# Editing a minibinder against a DUF1844 domain-containing protein

The target is a DUF1844 domain-containing protein from Verrucomicrobiota.

Target sequence: MKPQPINEQELSDATRREIYSKLFLDFVMQHAQTALALLGKMPGVKASTESEPIEMDPASAKALIDQLEMIREKTRGNLSAEERELLDRSIHALHKDFLNVMETQSSSTAPNAPDHA

Starting binder sequence: PSPIGSALYNAFLDFLAIDEMITELEKALEEGEGGNEEEIKAEIERLEKILAELWKIVQKLQRMQQ

Backbone model:
Amino acid sequence: MKPQPINEQELSDATRREIYSKLFLDFVMQHAQTALALLGKMPGVKASTESEPIEMDPASAKALIDQLEMIREKTRGNLSAEERELLDRSIHALHKDFLNVMETQSSSTAPNAPDHA
Amino acid sequence: PSPIGSALYNAFLDFLAIDEMITELEKALEEGEGGNEEEIKAEIERLEKILAELWKIVQKLQRMQQ
């Protein structure tokens, strides 16, 4: 029986987990935000047009979504409930956005006139 | 998890939920569901305002978490 109030290994593990969790959540959010921008889904961006600072690029958005899916597989069983929820929700939303954009762009798509505003 | 981190994570989840609702409405608009086009566009505009507010909250919380 070993009464250990706190030891360096337990403190190091807790600190590392907290740091990694912040990095993981930031990674997911940054990938999701970038993919949304590439799909024209950022606030104030019209779904049928590109924003001035960011050009729509669904292929690049798909690559980011694929990276999130790969990370989900590589981290199976190792995520907290919060981490898993964010990742699952992000992938789900991004897939729907991607498919919607591809359907919207599939017909008679022509370059839009430059944004005058 | 820290209080700021939990608030950030929840705000982003809310942001994604609103984004999903907008995406569903945009798909309905593209499919030409009935004569509801103006009502659907109005709902999208309403949700986009909420999305913008959530986005500002997310960005503020990200700065606070640094």

However plausible they look, the structures and binding effects described here are computed predictions, and none has been measured.

Step 1. With the starting binder as the template, what does F12L do in helix 1? Prediction: The effect is negative. Binder F12 lies against target M29, A32, Q33 and L86, a largely nonpolar patch. The variant cannot be placed reliably on the target, so its contacts are unknown, but leucine probably fills this patch less well than the broad aromatic ring. The template keeps F12.

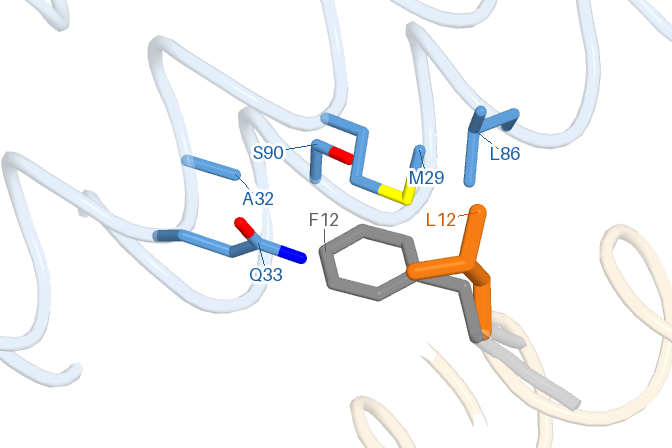
F12L beside target M29, A32, Q33 and L86, with the old side chain in gray, the new one in orange and target residues in blue. Throughout, dashed lines are the polar contacts of just the one model drawn; some don't hold up in repeat predictions, and the text doesn't count them.

Step 2. How does the binder respond to A17V, a slightly bulkier side chain in helix 1? Prediction: The edit is neutral. Alanine only grazes target R89, and valine does the same. Elsewhere, binder K27 loses its salt bridge to target E103 and binder Q65 leaves target K22, at no evident cost. The template is unchanged.

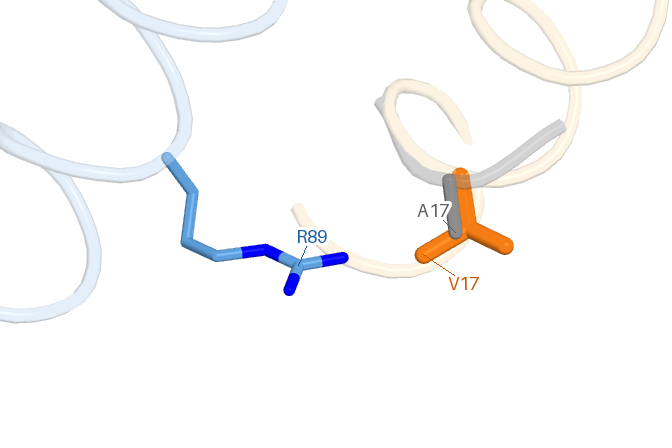
A17V next to target R89.

Step 3. What happens when helix 1 takes S6R, I18V and E24D together? Prediction: The combination is beneficial. Binder R6 just reaches target E82, where serine had no lasting contact. Position 18 stays out of the interface, D24 preserves the salt bridge to target K96, and binder E26 loses a hydrogen bond to target N100. A positive charge near E82 may help, but no single edit can be credited. All three enter the template.

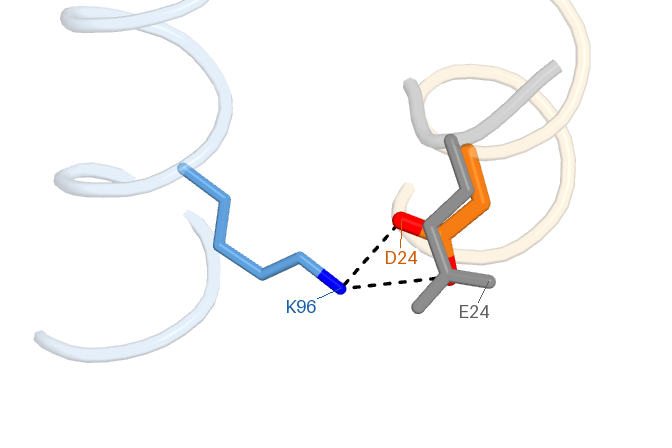
E24D with target K96.

Step 4. What follows from L16D, T23I and E30F, all along helix 1? Prediction: The effect is strongly negative. In the template, L16 rests on target R89, S90 and A93, while T23 and E30 hydrogen-bond to target D97 and T104, respectively. The variant has no dependable pose. It puts a charge at a packing position and removes two hydrogen-bonding groups, any of which could contribute. None of these edits is kept.

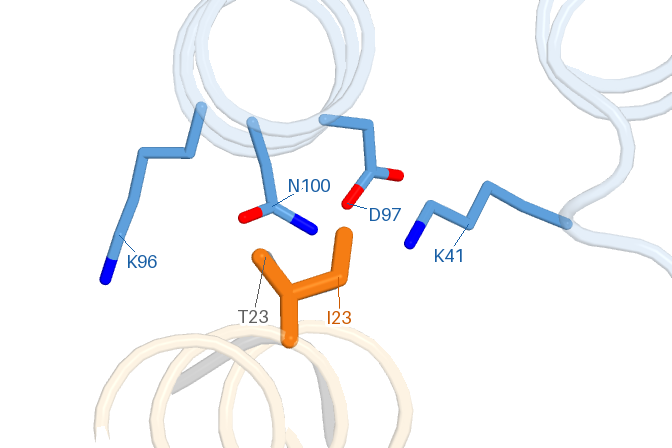
T23I near target K41, K96, D97 and N100, with the variant laid onto the template's pose.

Step 5. Does removing a charge from helix 1 with D19S matter? Prediction: It makes little difference. Binder D19 sits close to target D97, another acid, whereas serine makes only glancing contact with D97 and L36. Binder F15 also loses its packing against target L36, which might offset any relief from repulsion. D19 stays.

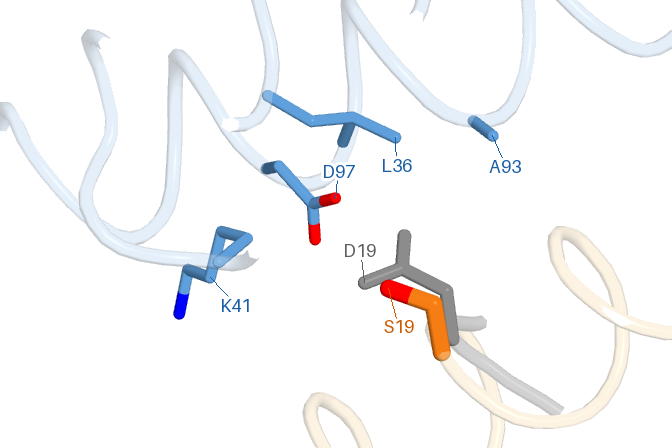
D19S among target L36, K41, A93 and D97.

Step 6. What comes of E20D, which shortens a helix 1 acid by one carbon? Prediction: The edit is deleterious. Binder E20 leans on target A93, while D20 instead lies against target K96 and forms a salt bridge with it. These contacts do not readily explain the decline, and they show that a new salt bridge need not improve a design. The template retains E20.

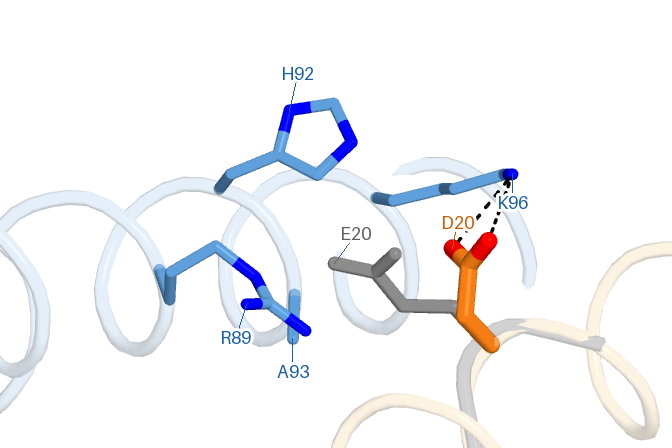
E20D beside target R89, H92, A93 and K96.

Step 7. How does L16R fare, alone in the middle of helix 1? Prediction: It is strongly deleterious. Leucine fits against target R89, S90 and A93, and with arginine no trustworthy complex emerges. A likely reason is that this site suits a compact nonpolar group, whereas arginine is long and would bring positive charge close to R89. L16 remains.

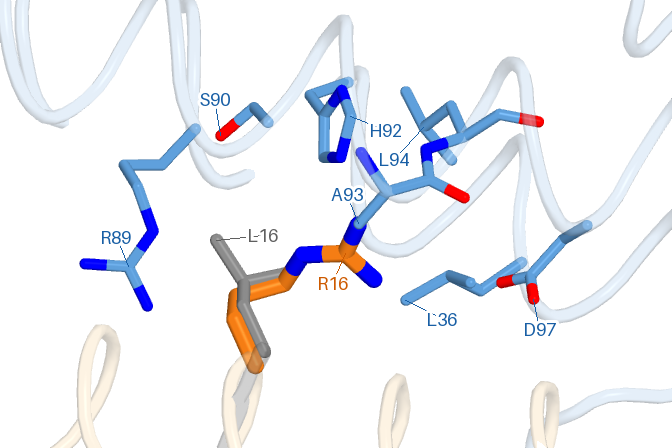
L16R superimposed on the template's pose, near target R89, S90, A93 and their neighbours.

Step 8. What if D19R reverses the charge at binder position 19? Prediction: The effect is neutral. Arginine replaces the like-charge pairing with a salt bridge to target D97, and it also packs against target L36 and K41. However, K41 is itself positive, so one repulsion may simply be traded for another. The edit is not carried forward.

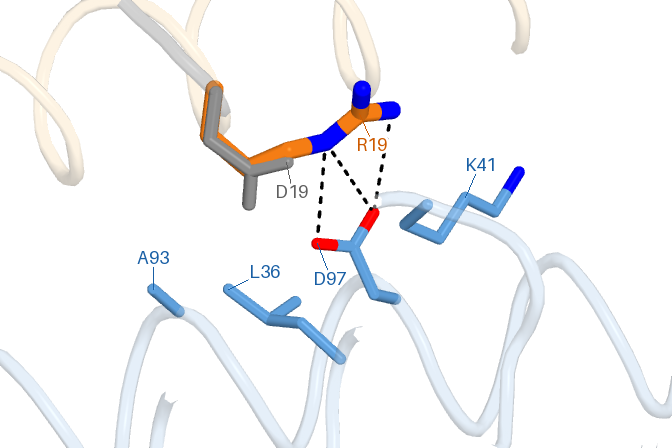
D19R with target L36, K41, A93 and D97.

Step 9. And what about E30R, a charge reversal farther along helix 1? Prediction: The effect is positive. Binder E30 offers a hydrogen bond to target T104. Arginine keeps that bond, adds one to target N100 and forms a salt bridge with target E103, so its reach and charge appear to suit this polar, acidic patch. Binder D19 also gains a salt bridge to target K41. R30 joins the template.

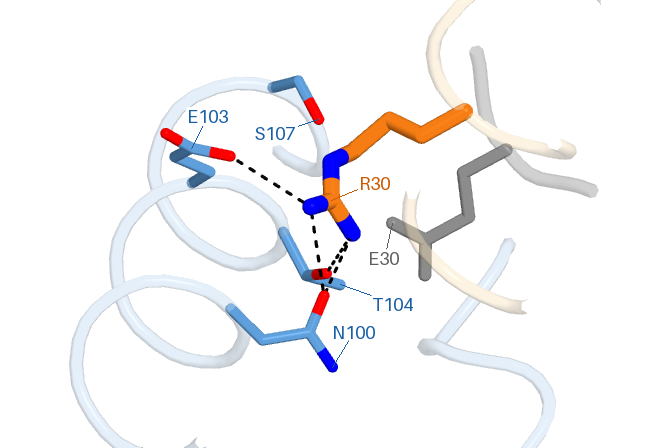
E30R facing target N100, E103, T104 and S107.

Step 10. What results when L16R is combined with A52L and Q59Y in helix 2? Prediction: Together they are strongly deleterious. Binder A52 and Q59 have no stable target contacts, unlike L16 with its seat on target R89, S90 and A93. The variant's placement is uncertain. Since L16R alone has a similar effect in step 7, it is probably enough to explain this result. The template stands.

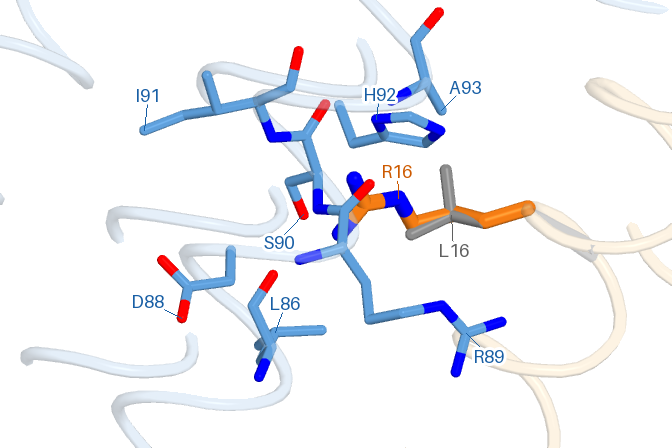
L16R near target L86, R89, S90 and A93, with the variant overlaid on the template's pose.

Step 11. Does P1M, in the loop at the binder's N terminus, change anything? Prediction: The edit is beneficial. Proline brushes target E18 and E82, and methionine brushes L25 and E82. The clearer change is at binder Y9, which gives up target D26 and M29 to pack against E82 and hydrogen-bond with E85 and the E82 backbone. The benefit may therefore be indirect, arising from how this tyrosine settles. M1 is carried forward.

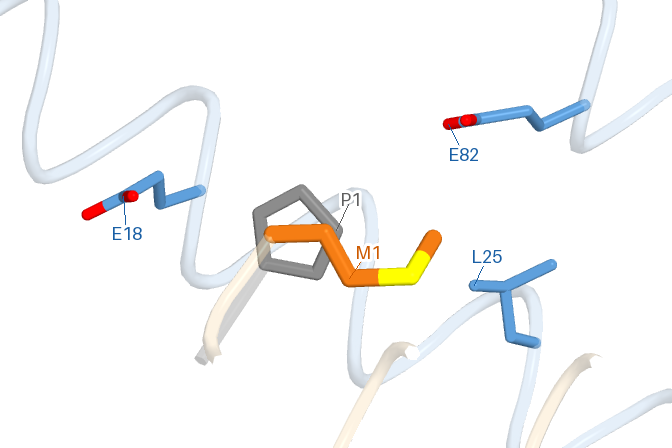
P1M with target E18, L25 and E82.

Step 12. How do L16D, A17S and E20W act together in helix 1? Prediction: Their effect is strongly negative. The binder adopts a different pose, in which position 16 loses its packing on target R89 and S90 and places an acid near target D97. S17 loses alanine's faint contact with R89. W20 packs against target K96 and N100 and hydrogen-bonds to D97, but lacks the salt bridge that E20 by now makes with K96. Charge at position 16 is a plausible cause, though it is not isolated here. All three edits are dropped.

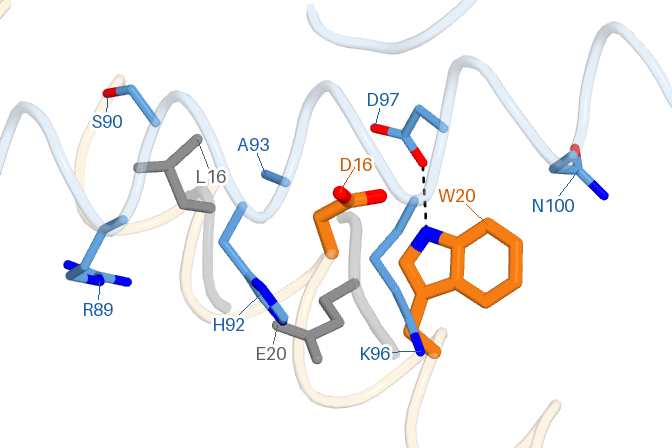
E20W and L16D among target R89, S90, K96, D97 and N100.

Step 13. What does Q59L, a polar-to-nonpolar swap in helix 2, bring? Prediction: There is no appreciable change. Glutamine has no persistent partner on the target, and leucine only skims Q33, although binder F15 gains packing against target P43. Position 59 seems too peripheral for this swap to count, and the template keeps Q59.

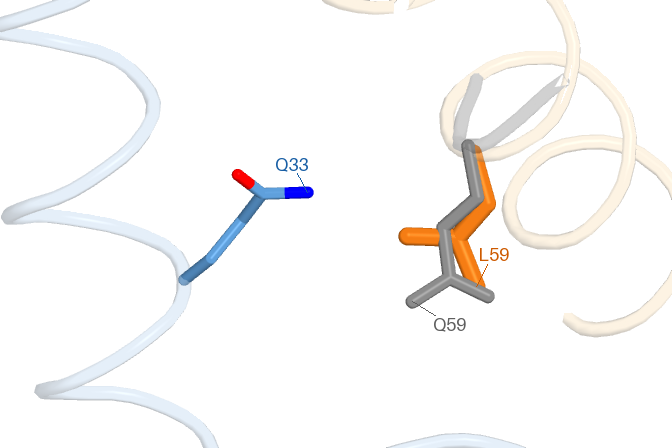
Q59L beside target Q33.

Step 14. What is the net effect of D19L and R30E in helix 1 with W55F in helix 2? Prediction: The set is neutral. L19 exchanges the salt bridge to target K41 for packing against L36 and D97. E30 loses arginine's bonds to target N100, E103 and T104. F55 keeps tryptophan's contacts with target Q33 and M42 and adds P43. Because R30E undoes a favorable edit, gains and losses may be cancelling, but they cannot be separated. The template does not change.

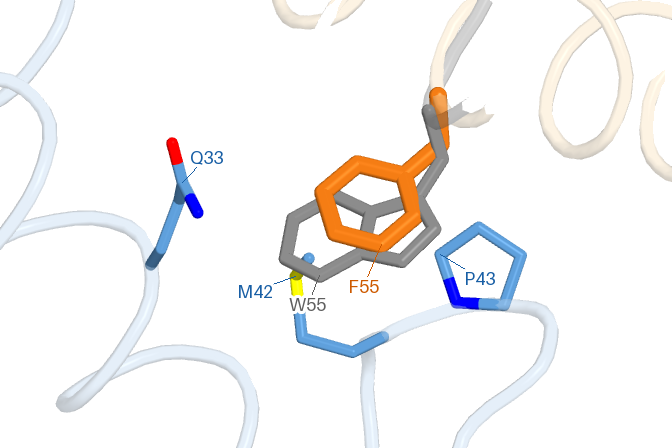
W55F against target Q33, M42 and P43.

Step 15. How does Q62W, a large ring late in helix 2, play out? Prediction: The effect is negligible. Binder Q62 hydrogen-bonds to target Q33, while tryptophan instead spreads over target D26, M29 and Q30. Covering this partly polar surface may be worth about as much as the lost bond. Q62 is retained.

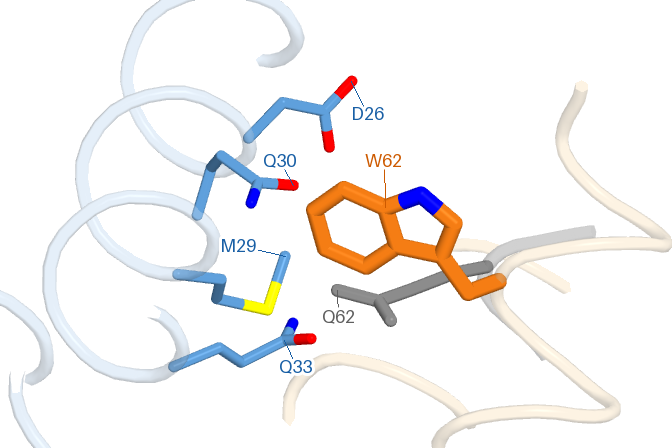
Q62W with target D26, M29, Q30 and Q33.

Step 16. Where do F12L and E26T in helix 1, plus Q62L in helix 2, lead? Prediction: The combination is deleterious. The pose shifts, and L12 contacts target L25, M29 and L86 but lacks phenylalanine's hold on A32 and Q33. T26 loses glutamate's salt bridge to target K41 and hydrogen bond to N100. L62 swaps the Q33 hydrogen bond for packing on target D26. The result agrees with step 1, though all three edits may share in it. None is adopted.

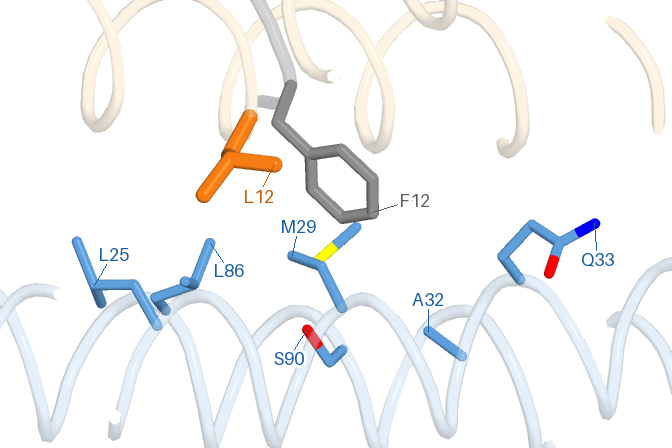
F12L among target L25, M29, A32, Q33 and L86.

Step 17. What happens when A17E adds an acid to helix 1? Prediction: The edit is neutral. Glutamate could in principle pair with target R89, but like alanine it makes only slight contact, and no salt bridge forms. Together with A17V, this suggests a tolerant position at the rim of the interface. A17 stays.

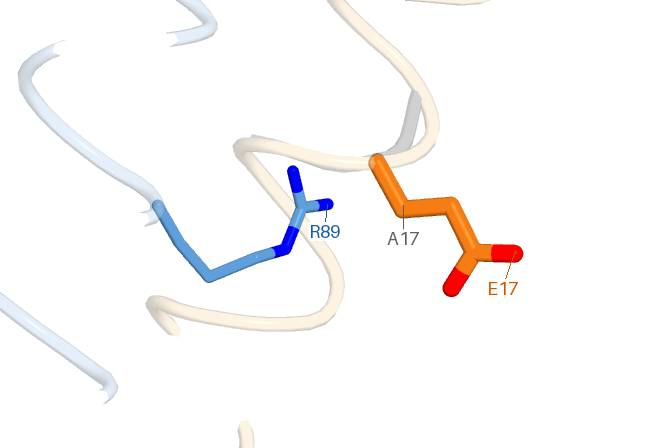
A17E next to target R89.

Step 18. How does helix 1 take F12D, L16Y and R30Y at once? Prediction: The effect is strongly negative. No reliable pose is found, so only the old contacts offer clues. Aspartate would bring charge to the patch around target M29 and L86, tyrosine at 16 might crowd target R89 and S90, and tyrosine at 30 cannot form the salt bridge to target E103. Their separate costs are unknown, and the template is left as it is.

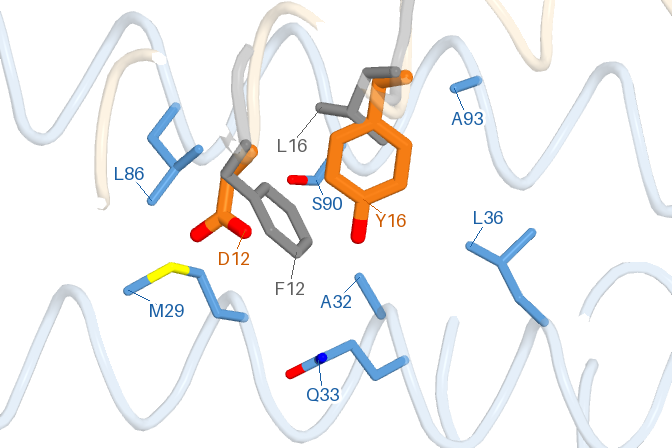
F12D and L16Y laid onto the template's pose, near target M29, A32, Q33, L86, S90 and A93.

Step 19. What does L8A do near the beginning of helix 1? Prediction: The edit is deleterious. Binder L8 packs against target M29, which alanine scarcely reaches. Elsewhere, binder M1 settles on target L25, and binder E20 moves from target K96 to A93, losing its salt bridge. Reduced nonpolar cover over M29 is the simplest explanation. L8 is kept.

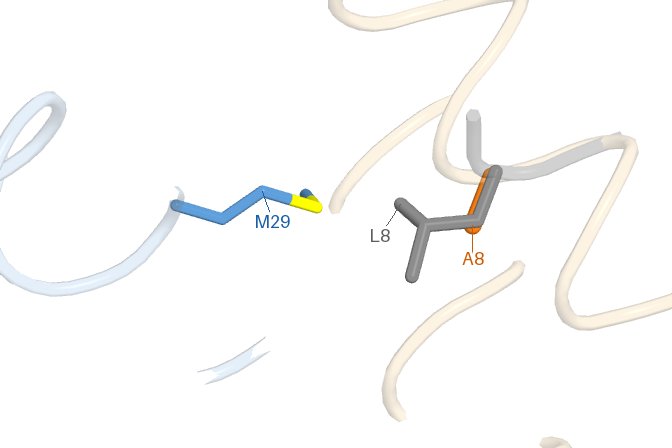
L8A beside target M29.

The best design of the series is the template from step 11. It carries P1M, S6R, I18V, E24D and E30R, and their combined predicted effect relative to the start is strongly positive.

Final binder sequence: MSPIGRALYNAFLDFLAVDEMITDLEKALREGEGGNEEEIKAEIERLEKILAELWKIVQKLQRMQQ

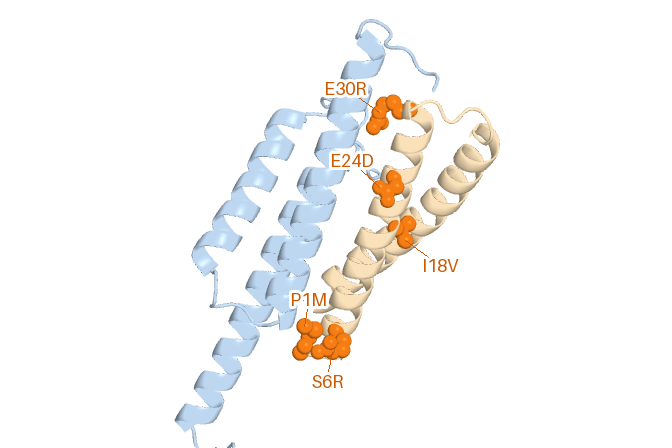
The final complex, with the target in pale blue, the binder in pale orange and side chains that differ from the start as orange spheres.

For this target, the predictions favor a helix that is nonpolar along its early stretch and polar farther on. Single edits support leucine at binder position 8 against target M29, phenylalanine at 12 against M29, A32, Q33 and L86, and leucine at 16 against R89 and S90. Binder Y9, L13 and F15 extend this surface in the model, though none is edited. Methionine is preferred to proline at position 1, perhaps through its influence on Y9.

In the polar stretch, the favored design matches the target's charges. Binder E20 and D24 pair with target K96, binder D19 and E26 with target K41, and binder T23 hydrogen-bonds to target K41 and D97. Arginine at 30, facing target N100, E103 and T104, is preferred to glutamate when changed alone. Helix 2 adds support through W55, Q62 and Q65.

The predictions argue against shrinking binder L8 or F12, shortening E20 and, above all, placing a charge at position 16. Every variant that replaces L16 fares much worse. The single edits tried at positions 17, 19, 59 and 62 are tolerated, but bring no predicted gain in binding even when they add contacts.